Biochemist: How does a nanobody grip a mostly helical surface where greasy side chains lie right beside charged and polar ones? It has to cover the first kind without stranding the second. Our target is a DUF2288 family protein from Oligoflexus, possibly just one domain of it.

The target sequence is MSQNPELELRPKLAAEVDIAPWSALVRHFAFGRVYVVRPPWDILDAALALHRDDKAAVQEAMTQKRLEQPHDEEVQAWVTTNANFDVLVISPFVLIQVQNDRQT

The starting nanobody is QVQLQESGGGLVQPGGSLRLSCIASGRTFNVRTMGWFRQVPGKERTFVSGIFLSSDTTYYVNSVKGRFTISRDRAKNTVYLQMNSLKPEDTAVYYCAAREPGKGFRYWGQGTQVTVSS

In silico complex, binder last:
Amino acid sequence: MSQNPELELRPKLAAEVDIAPWSALVRHFAFGRVYVVRPPWDILDAALALHRDDKAAVQEAMTQKRLEQPHDEEVQAWVTTNANFDVLVISPFVLIQVQNDRQT
Amino acid sequence: QVQLQESGGGLVQPGGSLRLSCIASGRTFNVRTMGWFRQVPGKERTFVSGIFLSSDTTYYVNSVKGRFTISRDRAKNTVYLQMNSLKPEDTAVYYCAAREPGKGFRYWGQGTQVTVSS
């Protein structure tokens, strides 16, 4: 059974996605390592771009605000609610996505 | 450009309490969060607690919740860390830190030693 390793990367990363409350993420936020993934990107789009070191795709996503560090106002809300997130670590980045932004 | 000065470290028995203070000076107008980190020799510096200066919203690493309280005195540009129910594993150098919006903590004090001896 032969498969292209690049075609298997996305399912492999998908298996590593976890769910965590903000209280488990705050230490990474303190170091500036948390990045929010926003529609139309999902967390795997960001993970693939970072894993591949695709600087152009990452820069475009940041310009379009599909990948950015969280704003202080939303973080204050997340502290209050202890919101839950999809989380995927592509070291040193901690990628998060609000679960309401997921496809159903 | 931002200067941070810690005080209040020392030696305390398990179960005891200490209060750390940190005075911020210099060009502080862009500082939106202050907080505390700690470092055990041979390990990376780790986050302890932070406070958003606009709203006084506080946040903590899970290992110190319920035991440590961060607070501040706006008039004195001072942040405090009240440490109660201290344990030997709280022994570390404690650093005051400051954060600008959209970045991690990047301004640091000199550190103050806290030793919890059993």

Structural biologist: Every structure and outcome here is computed, not measured. Numbering runs sequentially along each chain, with no antibody scheme. In the starting model, the binder's framework residues Phe37 and Phe47, its CDR2 and its CDR3 meet target stretches spanning Val26 to Phe31 and Asp72 to Val79.

Biochemist: Does S55M push the predicted affinity up or down?

Structural biologist: Down. The binder's Ser55, in CDR2, hydrogen-bonds to the target's Gln76, while methionine only grazes it. The neighboring Ser54 picks up a bond to Gln76, but apparently that doesn't compensate.

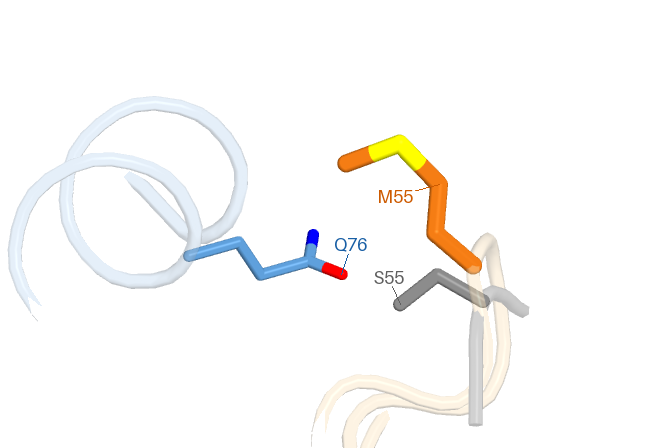
S55M beside the target's Gln76, with the old side chain gray, the new one orange and target residues blue. Throughout, dashed lines are the polar contacts of just the one model drawn; a bond that most other predictions lack is treated as absent in the text.

Biochemist: Is R99H expected to hold the target more firmly than the current lead does?

Structural biologist: No, far less firmly. Arg99 in CDR3 lies against the target's Phe29 and forms a salt bridge with its Asp72. With histidine, the binder has no reliable placement. Being shorter and mostly neutral, histidine probably can't do both jobs.

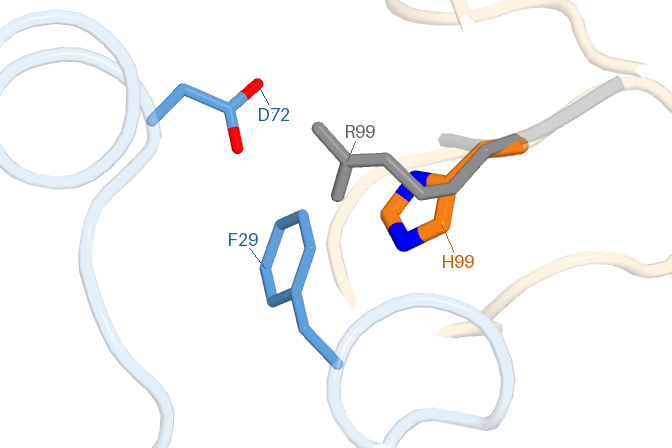
R99H laid onto the earlier pose, with the target's Phe29 and Asp72.

Biochemist: Is F52K/R99Q a predicted improvement?

Structural biologist: No, it's a long step backward, with no trustworthy model of the complex. The binder's Phe52, in CDR2, normally nestles among the target's Phe29, Asp72, Val75 and Gln76. This step removes both that ring and the charge at 99, so I can't divide the blame.

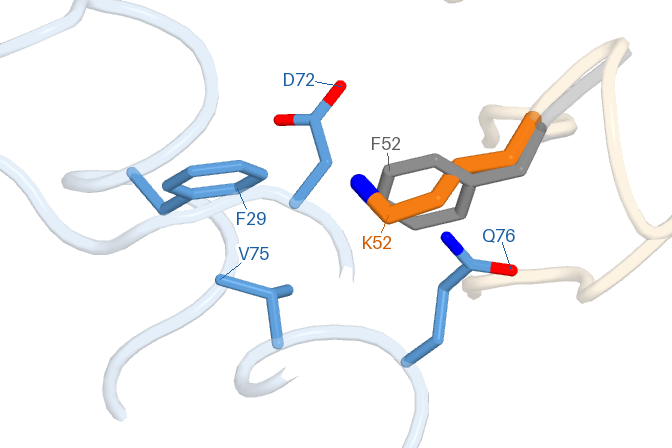
F52K laid onto the earlier pose, with the target's Phe29, Asp72, Val75 and Gln76.

Biochemist: Does F52Y undermine the current lead's modelled binding?

Structural biologist: Yes, severely. Tyrosine adds only a hydroxyl, yet the binding arrangement becomes uncertain. I infer that the space by the target's Phe29 and Val75 fits phenylalanine closely and accommodates an extra polar group poorly.

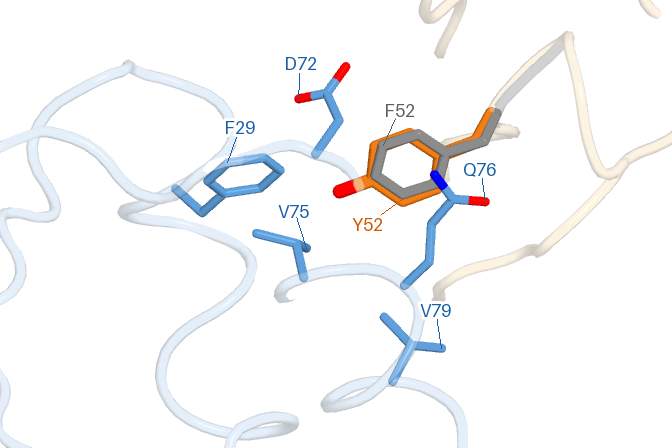
F52Y laid onto the earlier pose, with the target's Phe29, Asp72, Val75, Gln76 and Val79.

Biochemist: Which way does T58A move the computed affinity?

Structural biologist: Up, so it becomes the current lead. Threonine and alanine at this CDR2 position both just brush the target's Val79, so the contacts don't explain the gain.

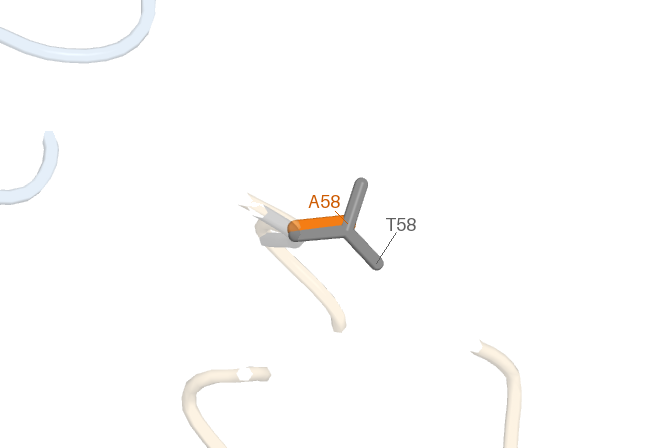
T58A, with no target residue close enough to draw.

Biochemist: Would R99Y/G104F give a firmer hold in the predictions?

Structural biologist: No, a much weaker one, and the binder can't be placed with confidence. Tyrosine can't replace Arg99's salt bridge to the target's Asp72. Gly104, also in CDR3, skims the target's Ala30, Phe31 and Gly32, where a ring might not fit. Either swap could be responsible.

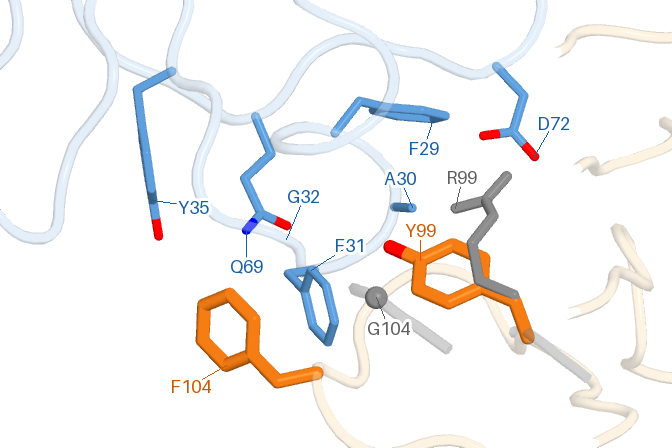
R99Y/G104F laid onto the earlier pose, with target residues including Phe29, Ala30, Phe31, Gly32 and Asp72.

Biochemist: With Ala58 in the binder, is F52Y predicted to be an improvement?

Structural biologist: No, it's again a big setback. The fit that Phe52 had against the target's Phe29, Asp72, Val75 and Gln76 gives way to an unreliable model. Ala58 evidently does nothing to make the hydroxyl acceptable.

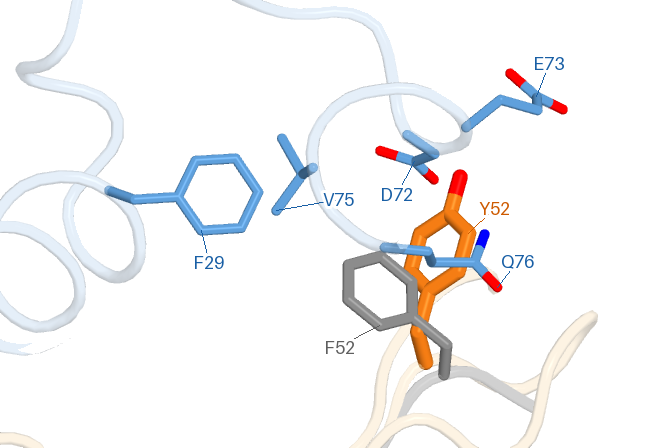
F52Y laid onto the earlier pose, with the target's Phe29, Asp72, Glu73, Val75 and Gln76.

Biochemist: Does R32S undercut the binding we expect from the current lead?

Structural biologist: No, it builds on it, and we carry it forward. Arg32 in CDR1 makes only glancing contact with the target's Asp72, whereas serine hydrogen-bonds to it. With the binder's Arg99 already supplying a countercharge, a short, well-placed hydroxyl seems more useful than another long cation.

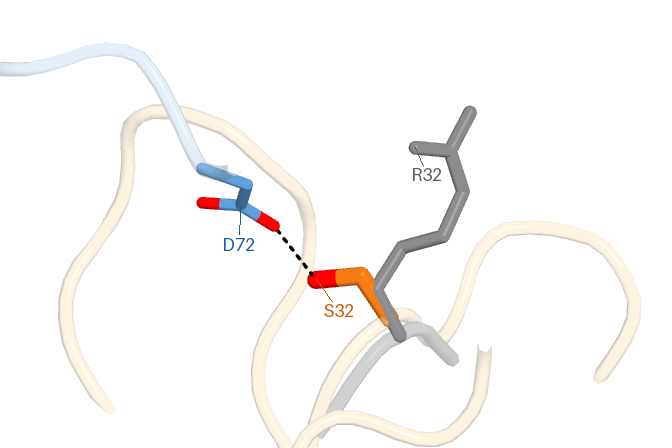
R32S beside the target's Asp72.

Biochemist: Does D56G raise or lower the predicted affinity?

Structural biologist: Neither, it seems, so the current lead stands. Neither aspartate nor glycine at this CDR2 position keeps in contact with the target, which fits the indifference.

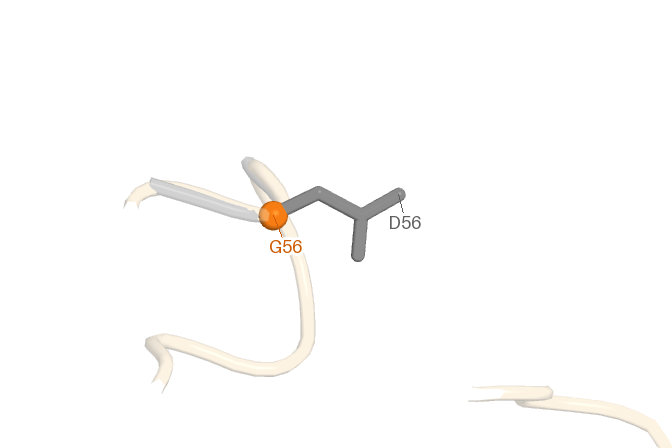
D56G, with no target residue near enough to show.

Biochemist: I'm curious whether N30S/G102N leaves the target more firmly bound in the model.

Structural biologist: No, less firmly. The binder's position 30, in CDR1, has no lasting contact either way. In CDR3, Asn102 keeps glycine's light touch on the target's Gln69, Pro70 and Asp72 and adds His71, while the binder's Phe37 gains contact with the target's Ala30. None of that explains the loss, and neither swap is isolated.

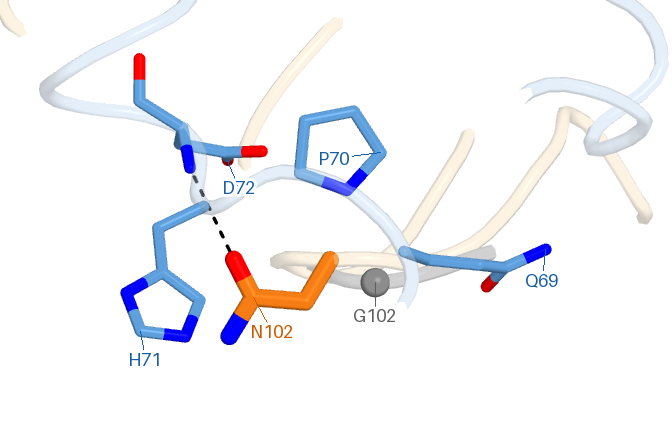
G102N near the target's Gln69, Pro70, His71 and Asp72.

Biochemist: Does V31I/R106A improve on the current lead's computed binding?

Structural biologist: No, it's on par, and isn't kept. Neither position, 31 in CDR1 or 106 in CDR3, steadily engages the target before or after. The binder's Gly102 gains a backbone hydrogen bond to the target's Asp72, and its Phe37 meets the target's Ala30, without evident benefit.

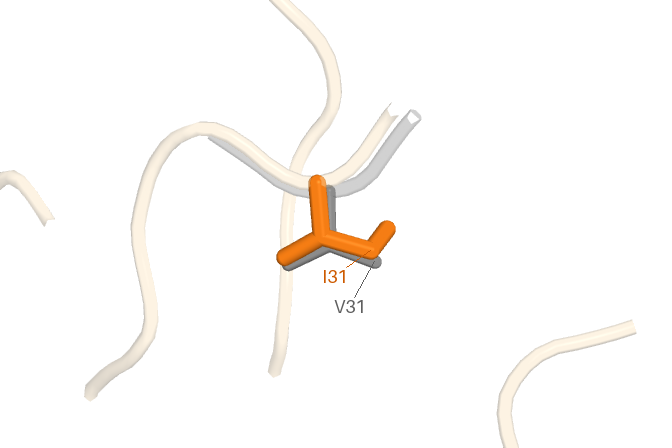
V31I, with no target residue within drawing range.

Biochemist: Is F105L predicted to weaken what the current lead has?

Structural biologist: No, it keeps pace, though we stay with phenylalanine. Phe105 in CDR3 rests on the target's Ala30, and their backbones share a hydrogen bond. Leucine loses that bond but lies against both Ala30 and Phe31. In the framework, Phe37 gains the target's Ala30 and Phe47 loses its Val26. It looks like an even trade, so a ring seems optional here.

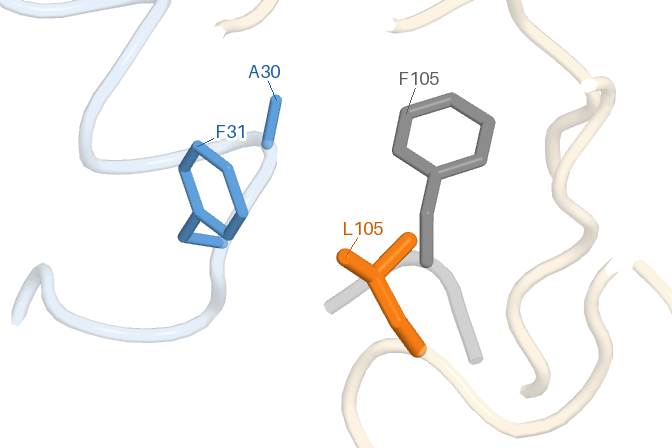
F105L against the target's Ala30 and Phe31.

Biochemist: What about F52I: predicted affinity up or down?

Structural biologist: Sharply down. The contacts that Phe52 makes with the target's Phe29, Asp72, Val75 and Gln76 have no dependable counterpart in the variant's model. Isoleucine is greasy but branched, which suggests that this spot needs the flat ring's shape as well as its hydrophobicity.

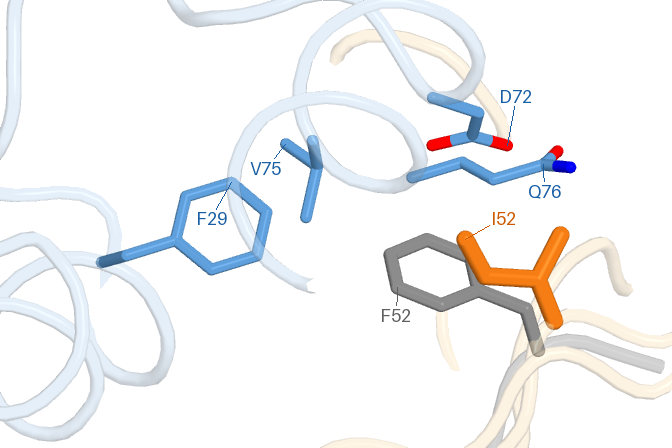
F52I with the target's Phe29, Asp72, Val75 and Gln76.

Biochemist: Should we expect a firmer grip from T33I?

Structural biologist: No, a looser one. Thr33 in CDR1 only brushes the target's Asp72, while isoleucine presses on its Phe29. The binder's Phe52 then loses Phe29, and its Phe105 loses the backbone bond to the target's Ala30, although Phe37 gains contact there. The new side chain may be displacing a better partner for Phe29.

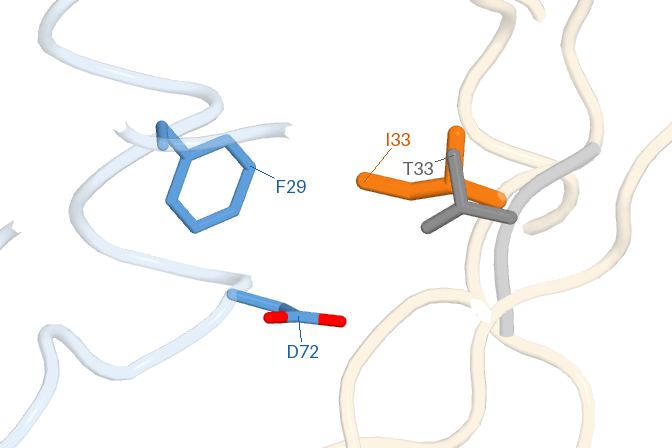
T33I beside the target's Phe29 and Asp72.

Biochemist: Is F52K by itself a step forward in the predictions?

Structural biologist: No, a step backward, and the binder sits differently. Lys52 leaves the phenylalanine's site, hydrogen-bonding to the backbone of the target's Ala14 and Val17 and leaning on Ala15. Those contacts belong to another arrangement, so I read them as a sign that lysine can't sustain the original one.

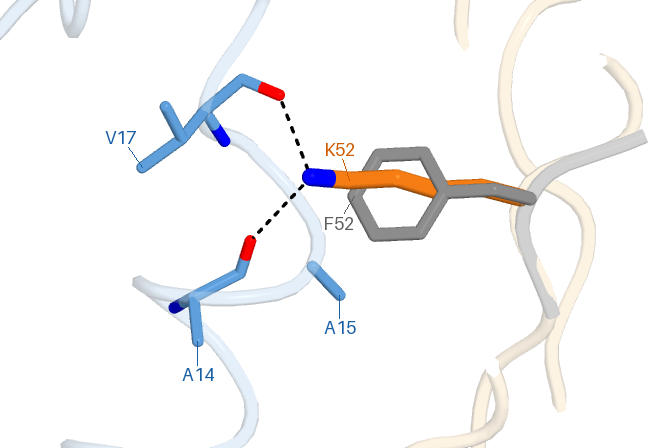
F52K with the old binder laid onto the new pose, showing the target's Ala14, Ala15 and Val17.

Biochemist: Does S54K erode the modelled binding?

Structural biologist: No, it holds level, and the current lead is unchanged. Ser54 in CDR2 is at the fringe of the target's Gln76, and lysine makes no persistent contact. There seems to have been little to lose.

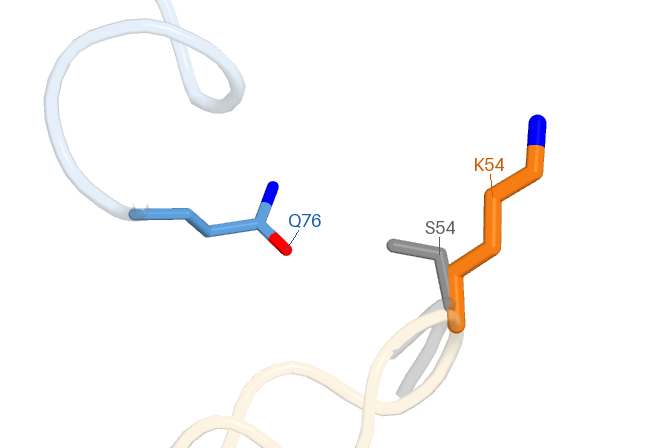
S54K near the target's Gln76.

Biochemist: Do you expect T57I/K103S to send affinity up or down?

Structural biologist: Up, and it becomes the current lead. In CDR2, Thr57 lies against the target's Val79, and the larger, greasier isoleucine covers Gln76 too. In CDR3, Lys103 hardly reaches the target's Gln69, whereas Ser103 makes a backbone hydrogen bond to it. Both are plausible gains, but they arrive together, so neither gets sole credit.

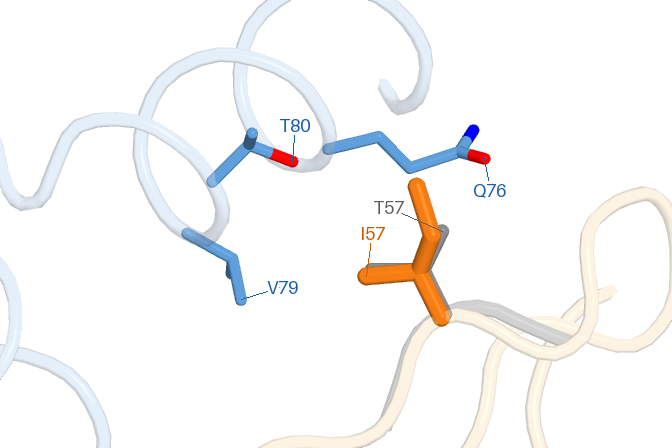
T57I with the target's Gln76, Val79 and Thr80.

Biochemist: Is the target predicted to be held more tightly with S103R/G104S?

Structural biologist: No, less tightly. The binder's Arg103 loses the bond to the target's Gln69, and Ser104 still skims the target's Ala30, Phe31 and Gly32 but no longer Phe29. Arg99 also comes off Phe29, and Phe105 loses its backbone bond to Ala30. The pair probably shifts CDR3, though I can't say which swap matters more.

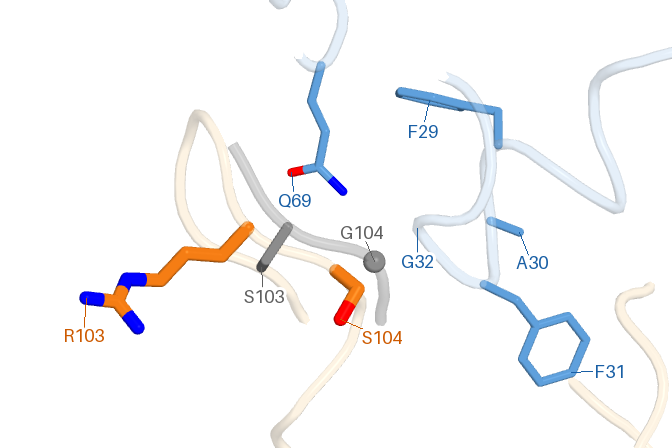
S103R/G104S with the target's Phe29, Ala30, Phe31, Gly32 and Gln69.

Biochemist: Would you call Y59W/P101H a predicted improvement?

Structural biologist: No, it's far worse. Trp59 in CDR2 meets the same target residues as tyrosine: Val26, Phe29 and Val79. In CDR3, Pro101 just grazes the target's Asp72, while histidine lies against it and hydrogen-bonds to it. The binder's Ser103 loses its bond to the target's Gln69, but that hardly explains so large a drop. The bulkier ring or the loss of proline's rigidity might contribute.

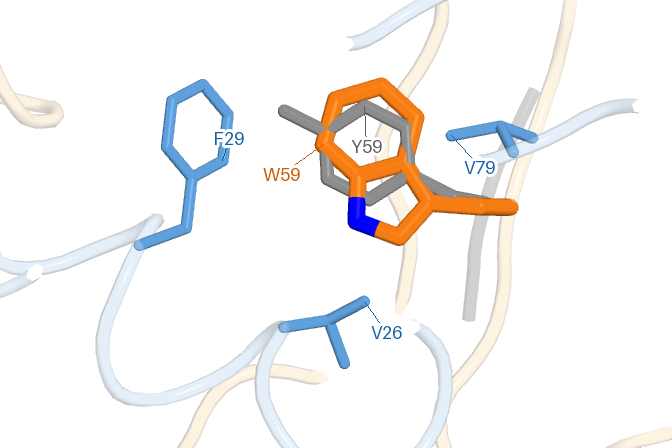
Y59W against the target's Val26, Phe29 and Val79.

Biochemist: So which design comes out best overall?

Structural biologist: The one carrying R32S/T57I/T58A/K103S. It is predicted to bind far better than the start, with a confidently modelled interface.

Its sequence is QVQLQESGGGLVQPGGSLRLSCIASGRTFNVSTMGWFRQVPGKERTFVSGIFLSSDIAYYVNSVKGRFTISRDRAKNTVYLQMNSLKPEDTAVYYCAAREPGSGFRYWGQGTQVTVSS

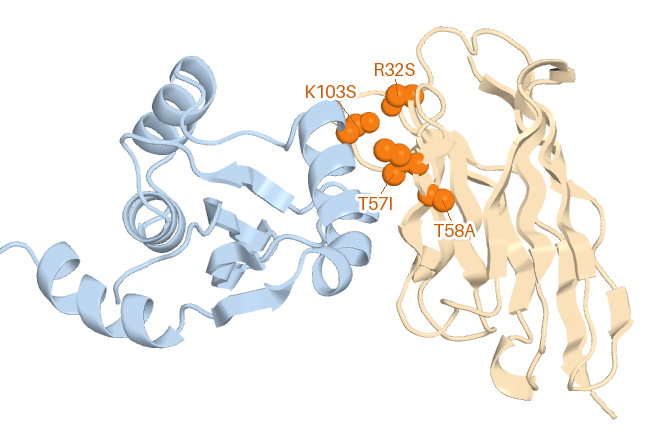
The final complex, with the target pale blue, the binder pale orange and the side chains that differ from the start as orange spheres.

Biochemist: What does this target want from a binder?

Structural biologist: The predictions favor phenylalanine at binder position 52, against the target's Phe29 and Val75, and arginine at 99, paired with the target's Asp72. Every replacement tried at either position fares worse. Around them, the binder's Tyr59, Phe47 and Phe37 cover the hydrophobic stretch from the target's Val26 to Phe31, though the framework pair is never varied. Binder position 105 takes phenylalanine or leucine.

At the polar edges, the models favor serine at binder positions 32 and 55, bonding to the target's Asp72 and Gln76. They also favor Ile57 together with Ser103, reaching the target's Val79 and Gln69, and Ala58 for reasons the contacts don't reveal. Binder positions 54 and 56 tolerate the swaps tried.

They argue against changing the ring at binder position 52, giving up the arginine at 99, or crowding the target's Phe29 from position 33. The binder's Pro101, Gly102 and Gly104 are safer left alone, although that evidence comes only from paired swaps. An added contact is no guarantee of better predicted binding, especially if it disturbs those already there.